Designing a minibinder against a bacterial AhpD family protein

The target was a bacterial alkylhydroperoxidase AhpD family core domain-containing protein.

Target sequence: MARIEFNQLPKGLYEKVFAVEQYVESSGLDVRLLELMRYRVSQINHCLYCLDMHFKLAKKFGETDLRLYSVSGWEEAPYYSEKERAVLHFAEKLTQLNSTVVSDEDFERLSDYFTQEEVAHLTLAVAQINTWNRLMDAFRFEPGNFKAD

Starting binder sequence: GKKDEEELQQLIQMMLAIEFQWQSGLATSKEIKKKLEKLLKMVRKYIKRMEKKGDKALHLVLQGYSIVPGIQMMLVAVEKQMKEEAAAQ

Backbone model:
């Protein structure tokens, strides 16, 4: 049972968080890459609601079971591109700022694949999934019910 | 095109308007559920139409999919509210 139901949220809370989502989705970043990253960040933060949703959306956009169930081991697995590895590395460090630091090298590596504008959008996307993970976890919205169709 | 983008924005505003009506007590839980179900069908039809337009409309497909989770979260919550209201009577 949710600690705070959706209809009990303060007016404007959902609207403001959703507005950031709209901005990120209009940025032109590759949706498959974003969903893979969102799924991985949701694993790190143990957000079951977001795991359910982003697994299903990733599959909708063409991800495979193999890549999804392996993504926590992306460093060892041969089926992620260098662009994907750079993003996953960056997203993991940004998610774990209490114990990690995004180095100049980590940040500069992104420029091999992204413009400065795209890096700014990607950074916001990582922050945004962390926001959703925390909100869904704190409010305890029930996982398992998302339908991509 | 600009018409397709305007339609997307209208769907987003409909979702936010339903949320406002619900949080403000301006409609019953049954009315909110019906509005959400209708809106979800409209969003799914919109997404399907944009998918048929190919890569030119991909950004609209993605934004359409960003609306679906919000509607589904509200549907789950309104179903719970309806069950609680029935049990209280």
């Amino acid at each position: 049972m949710a600690r705070i139901e959706f209809n009990q949220l303060p007016k404007g809370l959902y609207e403001k968080v959703f507005a950031v989502e709209q901005y990120v989705e209009s940025s032109g970043l590759d949706v498959r890459l974003l969903e893979l990253m969102r799924y991985r960040v949701s694993q790190i933060n143990h957000c079951l609601y977001c795991l359910d949703m982003h697994f299903k959306l990733a599959k909708k956009f063409g991800e495979t079971d193999l890549r999804l169930y392996s993504v926590s081991g992306w460093e060892e697995a041969p089926y992620y591109s260098e662009k994907e590895r750079a993003v996953l590395h960056f997203a993991e460090k940004l998610t774990q700022l209490n114990s990690t630091v995004v180095s100049d090298e980590d940040f500069e590596r992104l420029s091999d694949y992204f413009t400065q504008e795209e890096v700014a959008h990607l950074t916001l996307a990582v922050a945004q999934i962390n926001t959703w993970n925390r909100l869904m976890d704190a409010f305890r919205f029930e996982p398992g019910n998302f339908k991509a169709d | 095109g600009k018409k397709d983008e305007e339609e997307l924005q209208q769907l987003i505003q409909m979702m936010l308007a339903i949320e406002f009506q619900w949080q403000s007590g301006l409609a019953t839980s049954k009315e909110i559920k019906k509005k959400l179900e209708k809106l979800l069908k409209m969003v799914r039809k919109y997404i399907k139409r944009m998918e048929k337009k190919g890569d030119k409309a991909l950004h609209l497909v993605l934004q359409g999919y960003s609306i679906v989770p919000g509607i589904q979260m509200m549907l789950v919550a309104v179903e719970k509210q309806m069950k609680e209201e029935a049990a209280a009577q």

All structures and effects were computed rather than measured, with each outcome drawn from a comparison of modelled interfaces.

1. The first candidate made H59A and Y65L in helix 3 of the starting binder, the initial reference. H59 had no lasting target contact, while Y65 lay against target K60 and F61 and hydrogen-bonded to K60. Predicted binding was improved, and this candidate became the reference. L65 kept both neighbours without the hydrogen bond, and A59 grazed target E25 and S26. Nonpolar packing may have sufficed at position 65, though either substitution could have supplied the gain.

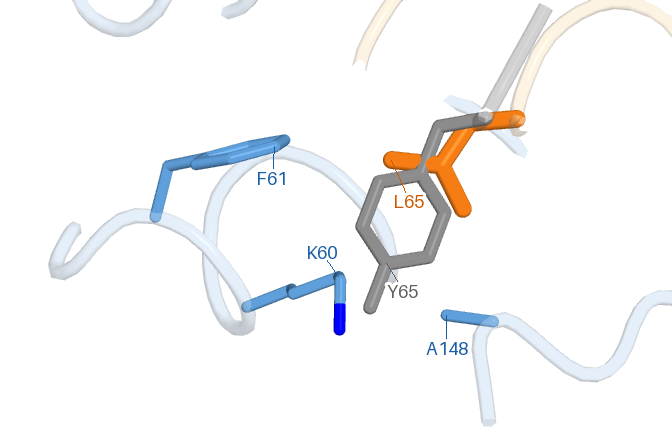
Binder Y65L is shown with target K60, F61 and A148, the old side chain in gray, the new in orange and target residues in blue. The close-ups each come from a single predicted structure, whose polar contacts are dashed; a bond that most other predictions lack is treated as absent in the text.

2. I12V shortened a helix 1 side chain resting on target F18 and Q22, and V68A trimmed one in helix 3 that brushed target F146 and K147. The pair was predicted to weaken binding greatly. V12 reached only F18, A68 made no stable contact, and binder R44 lost hydrogen bonds to the target's C-terminal tail. Removing nonpolar bulk at two sites probably loosened the fit.

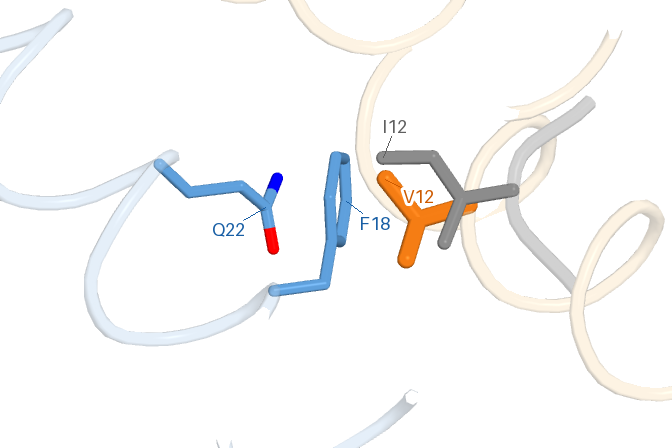
Binder I12V is shown beside target F18 and Q22.

3. Next came Q23M and R44Y. Q23, in helix 1, touched target N7 and hydrogen-bonded to the L9 backbone, while R44, in helix 2, bonded to the backbone of target K147, A148 and D149. Predicted binding was essentially unchanged, so the reference stayed. M23 lay against target N7, L9 and K11, and Y44 kept the K147 bond. Added packing may have offset the lost hydrogen bonds.

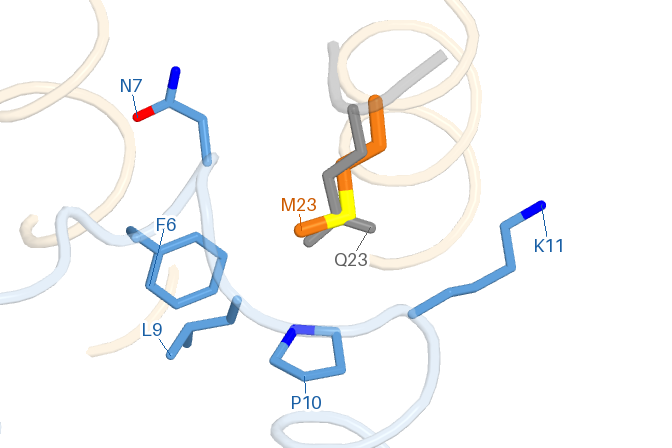
Binder Q23M appears with target F6, N7, L9, P10 and K11.

4. This candidate combined E19D, at a helix 1 residue lying against target F6 and Y14, with I67F, at a helix 3 residue just reaching target F18. The result was a large predicted loss. D19 only grazed target K11, and F67 settled on F18 while binder M15 lost that contact. Aspartate was probably too short to reach the rings, and phenylalanine may have displaced M15.

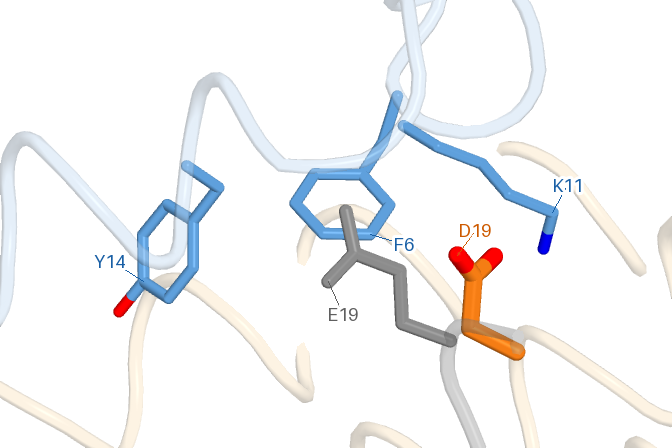
Binder E19D is drawn with target F6, K11 and Y14.

5. L8M and I12F both altered helix 1, where L8 skimmed target Q22 and I12 met F18 and Q22. Predicted binding was sharply reduced. M8 had no lasting partner, and F12 kept both of isoleucine's, so the local contacts explained little. The ring may have shifted the binder, since its R44 lost bonds to target K147 and A148.

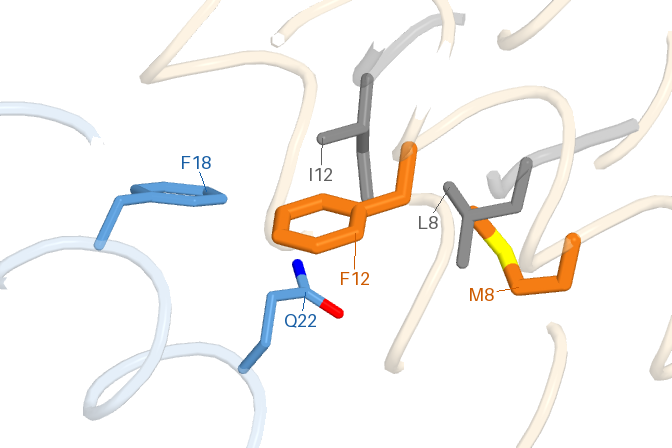
Binder I12F and L8M are shown near target F18 and Q22.

6. Further along helix 1, L16F replaced a neighbour of target E15, and W22L a neighbour of target N7. Together they were predicted to be harmless, but were not carried forward. F16 spread across target Y14, E15 and F18, and L22 still met N7. Contacts elsewhere were both gained and lost, which may have evened things out.

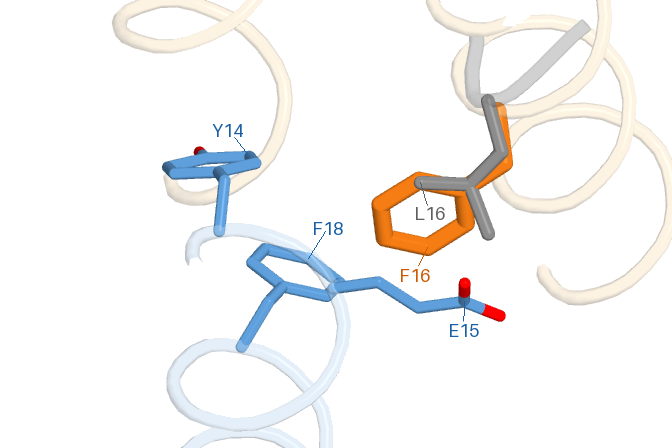
Binder L16F appears beside target Y14, E15 and F18.

7. Q63Y and I67S were made in helix 3. Q63 rested on target Q22 and E25, its backbone bonding to Q22, and I67 lightly touched target F18. The pair was predicted to diminish binding substantially. Y63 covered F18, Q22 and E25 and bonded to Q22, whereas S67 only brushed target Y14 and F18. Binder M15 again lost F18, suggesting disturbed packing around that ring.

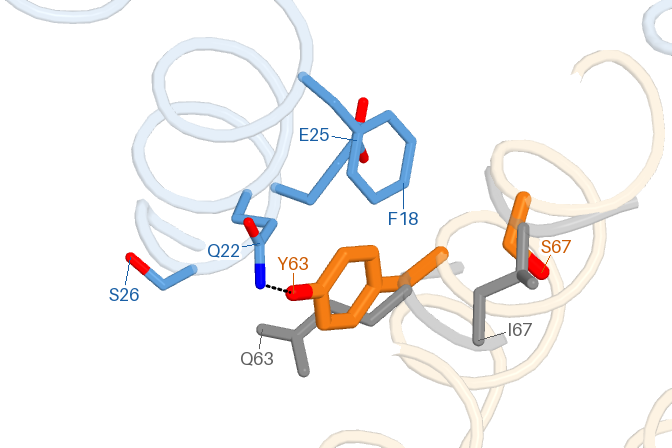
Binder Q63Y and I67S are drawn with target F18, Q22, E25 and S26.

8. E19A cut back the side chain lying on target F6 and Y14, and V43T changed a helix 2 residue with no regular target partner. Predicted binding was reduced. A19 retained F6 but not Y14. As with aspartate, a shorter residue gave up Y14, so glutamate's length plausibly mattered, although an effect of T43 on the binder's fold could not be excluded.

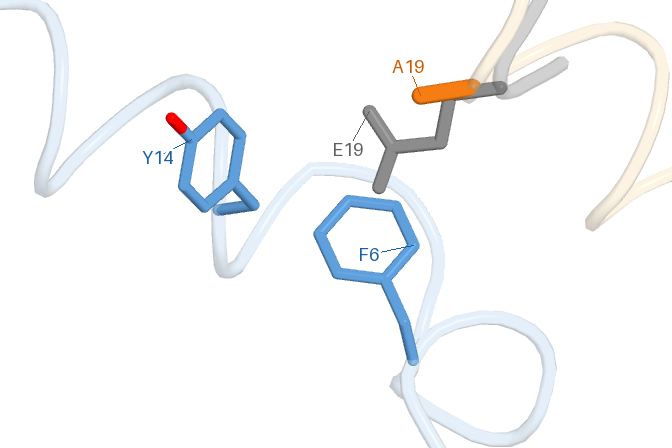
Binder E19A is shown with target F6 and Y14.

9. I12L and Q63D changed two neighbours of target Q22, the first also touching target F18 and the second E25. They were predicted to be very harmful. L12 kept only F18, D63 kept only Q22, and hydrogen bonds to Q22 from binder positions 63 and 66 disappeared. A carboxylate near acidic E25 was probably unfavourable, and leucine's different branching may have added to the cost.

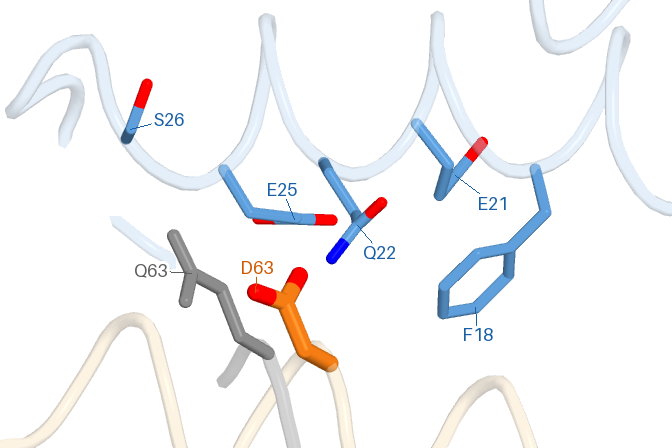
Binder Q63D appears with target F18, E21, Q22, E25 and S26.

10. L8F enlarged the residue that skimmed target Q22, and L65Y restored tyrosine where leucine met target K60 and F61. A large predicted loss followed. F8 pressed on Q22, while Y65 added target L57 and A148, bonding to the latter's backbone. Binder Q63 lost its hold on Q22, perhaps crowded out by F8. The result was also consistent with the first candidate in suggesting leucine over tyrosine at position 65, though neither isolated it.

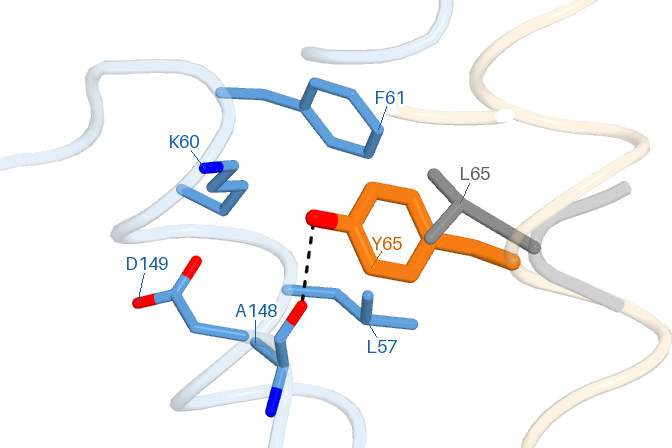
Binder L65Y is drawn with target L57, K60, F61, A148 and D149.

11. In helix 3, I67V shortened a marginal neighbour of target F18, and K80Y replaced a lysine salt-bridged to target E5. Predicted binding was about the same, and the reference was retained. V67 sat against F18, and Y80 against target M1. The salt bridge seemed dispensable, unless the new packing compensated for it.

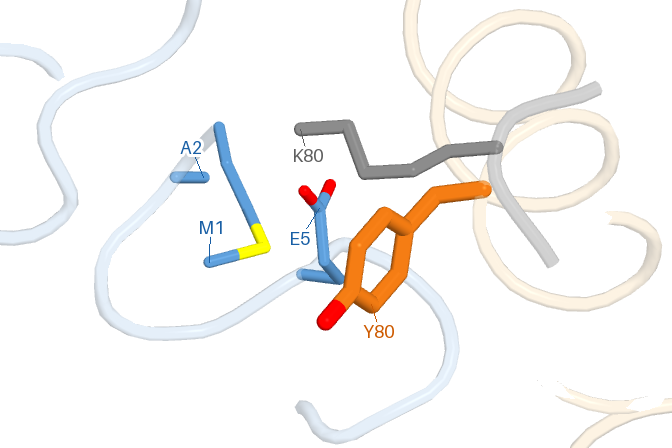
Binder K80Y is shown near target M1, A2 and E5.

12. I67V was tried again, now with W22F, at residues that respectively grazed target F18 and leaned on target N7. This pair was predicted to be harmless, and was not adopted. V67 again met F18, and F22 kept N7. Since tryptophan, leucine and phenylalanine all made that contact, position 22 appeared to accept various bulky nonpolar groups.

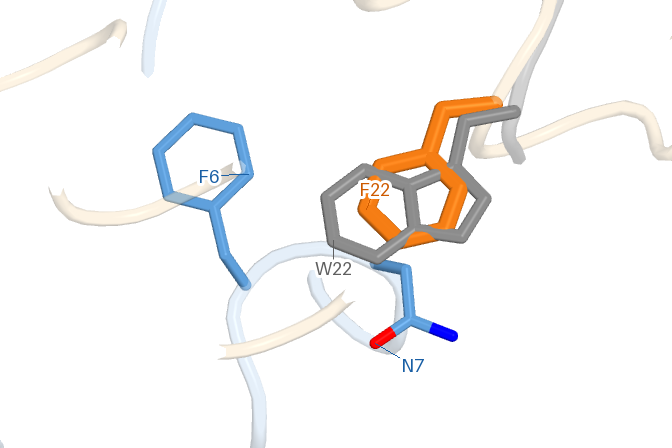
Binder W22F appears beside target F6 and N7.

13. R44K replaced the arginine bonded to the backbone of target K147, A148 and D149, and V68E put a charge where valine brushed target F146 and K147. The combination was predicted to weaken binding. K44 scarcely reached D149, and E68 formed a salt bridge with target K60 as binder E51 lost its own. Lysine probably could not reproduce arginine's spread of hydrogen bonds, and the new bridge merely replaced an old one.

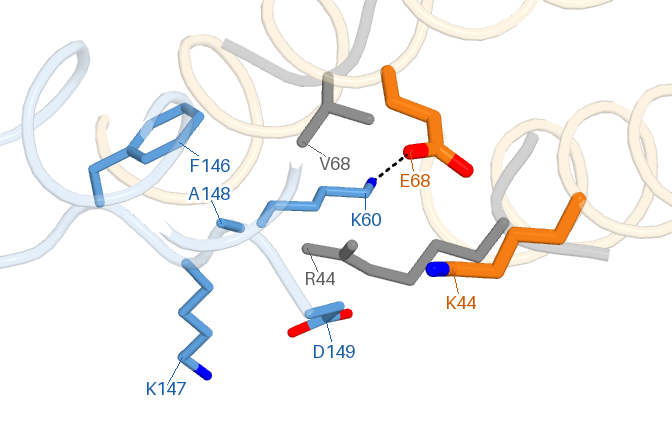
Binder R44K and V68E are drawn with target K60 and F146 through D149.

14. L8R accompanied a repeat of I12V, at the helix 1 residues that grazed target Q22 and rested on F18 and Q22, respectively. Predicted binding was reduced. R8 hydrogen-bonded to Q22, while binder Q63 lost its backbone bond there. V12 kept both partners this time, so its contacts did not explain the loss, and competition for Q22 may have contributed.

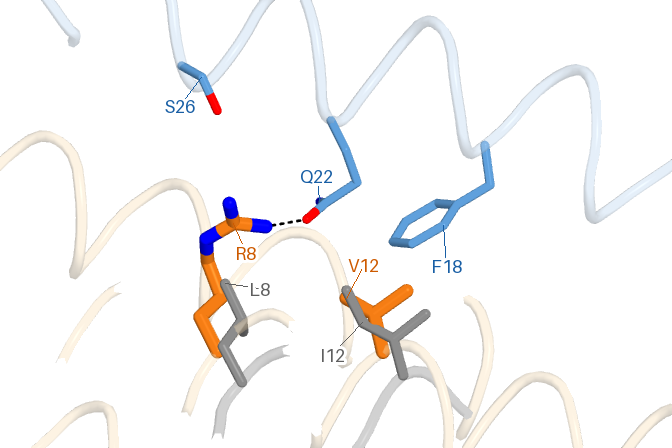
Binder I12V and L8R are shown with target F18, Q22 and S26.

15. S66Y and V76Y placed two tyrosines in helix 3, where S66 hydrogen-bonded to target Q22 and V76 lightly touched target E142 and N145. They were predicted to diminish binding greatly. Y66 contacted target F18, E21, M53, H54 and L57 and bonded to Y14, E21, E35 and R38, while Y76 grazed target E5. However, binder M15, E19 and R44 all lost contacts, suggesting that making room for the rings disrupted the wider interface.

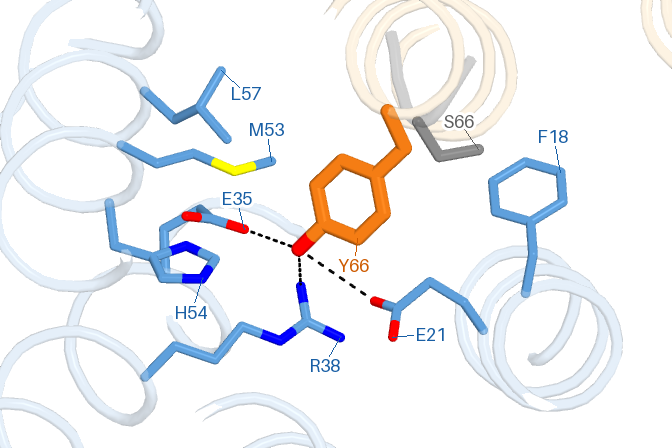
Binder S66Y appears among target F18, E21, E35, R38, M53, H54 and L57.

16. S24E changed a helix 1 residue without a stable partner in the reference, and P69N replaced a helix 3 proline lying against target M53 and F146. The pair was predicted to strengthen binding, and both substitutions were kept. E24 formed a salt bridge with target K11, while N69 preserved proline's contacts and added packing and a hydrogen bond with target Y49. Either new interaction could have helped, as could removing a proline from a helix.

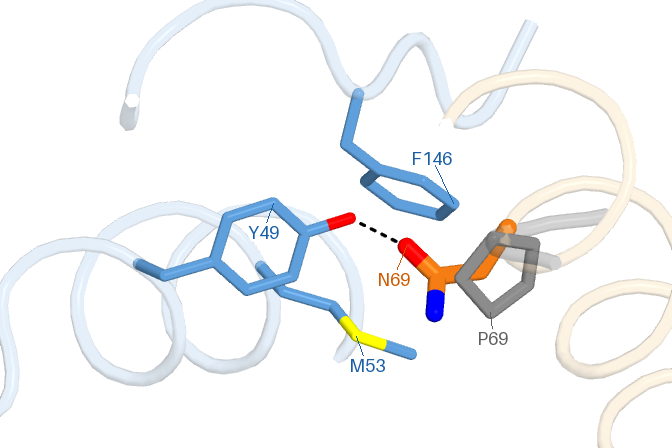
Binder P69N is drawn with target Y49, M53 and F146.

Candidate 16 was the best design overall. It carried S24E, H59A, Y65L and P69N, and its predicted binding was greatly improved over the start, with a confidently modelled interface.

Final binder sequence: GKKDEEELQQLIQMMLAIEFQWQEGLATSKEIKKKLEKLLKMVRKYIKRMEKKGDKALALVLQGLSIVNGIQMMLVAVEKQMKEEAAAQ

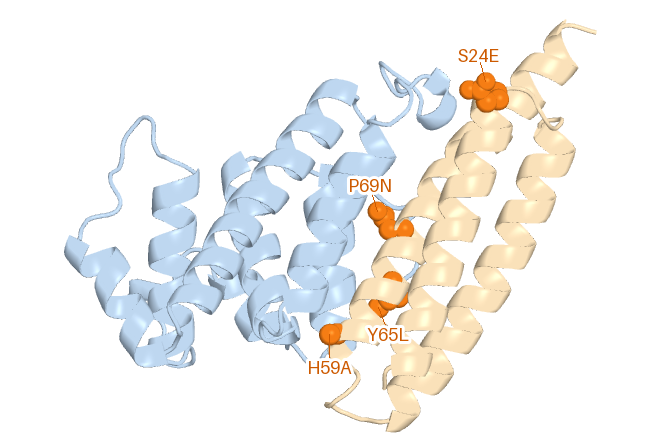
The final complex is shown with the target in pale blue, the binder in pale orange and side chains that differ from the start as orange spheres.

Overall, the predictions favored a largely nonpolar interface with matched polar partners. In helix 1, binder I12, M15, L16 and E19 together covered target F6, Y14 and F18. In helix 3, binder L58, V61, L62 and L65 gathered around target F61, while M73 met target F6, Y14, Y49 and F141. The preferred side chains were isoleucine at 12, glutamate at 19 for its reach, arginine at 44 for the target's tail backbone, glutamine at 63, leucine at 65 and a small residue at 66. Glutamate at 24 facing target K11 and asparagine at 69 facing target Y49 completed the set. Binder positions 16, 22, 23 and 80 tolerated the alternatives tried, as 44 did tyrosine and 67 did valine.

Because substitutions came in pairs, each preference remained an inference. With that limit, the predictions argued against replacing binder I12, shortening E19, putting an acid at 63 near target E25, or crowding target F18 and Q22 with rings at binder positions 8, 12, 63, 66 or 67. They favored new contacts that left the existing packing around the target's aromatic residues intact.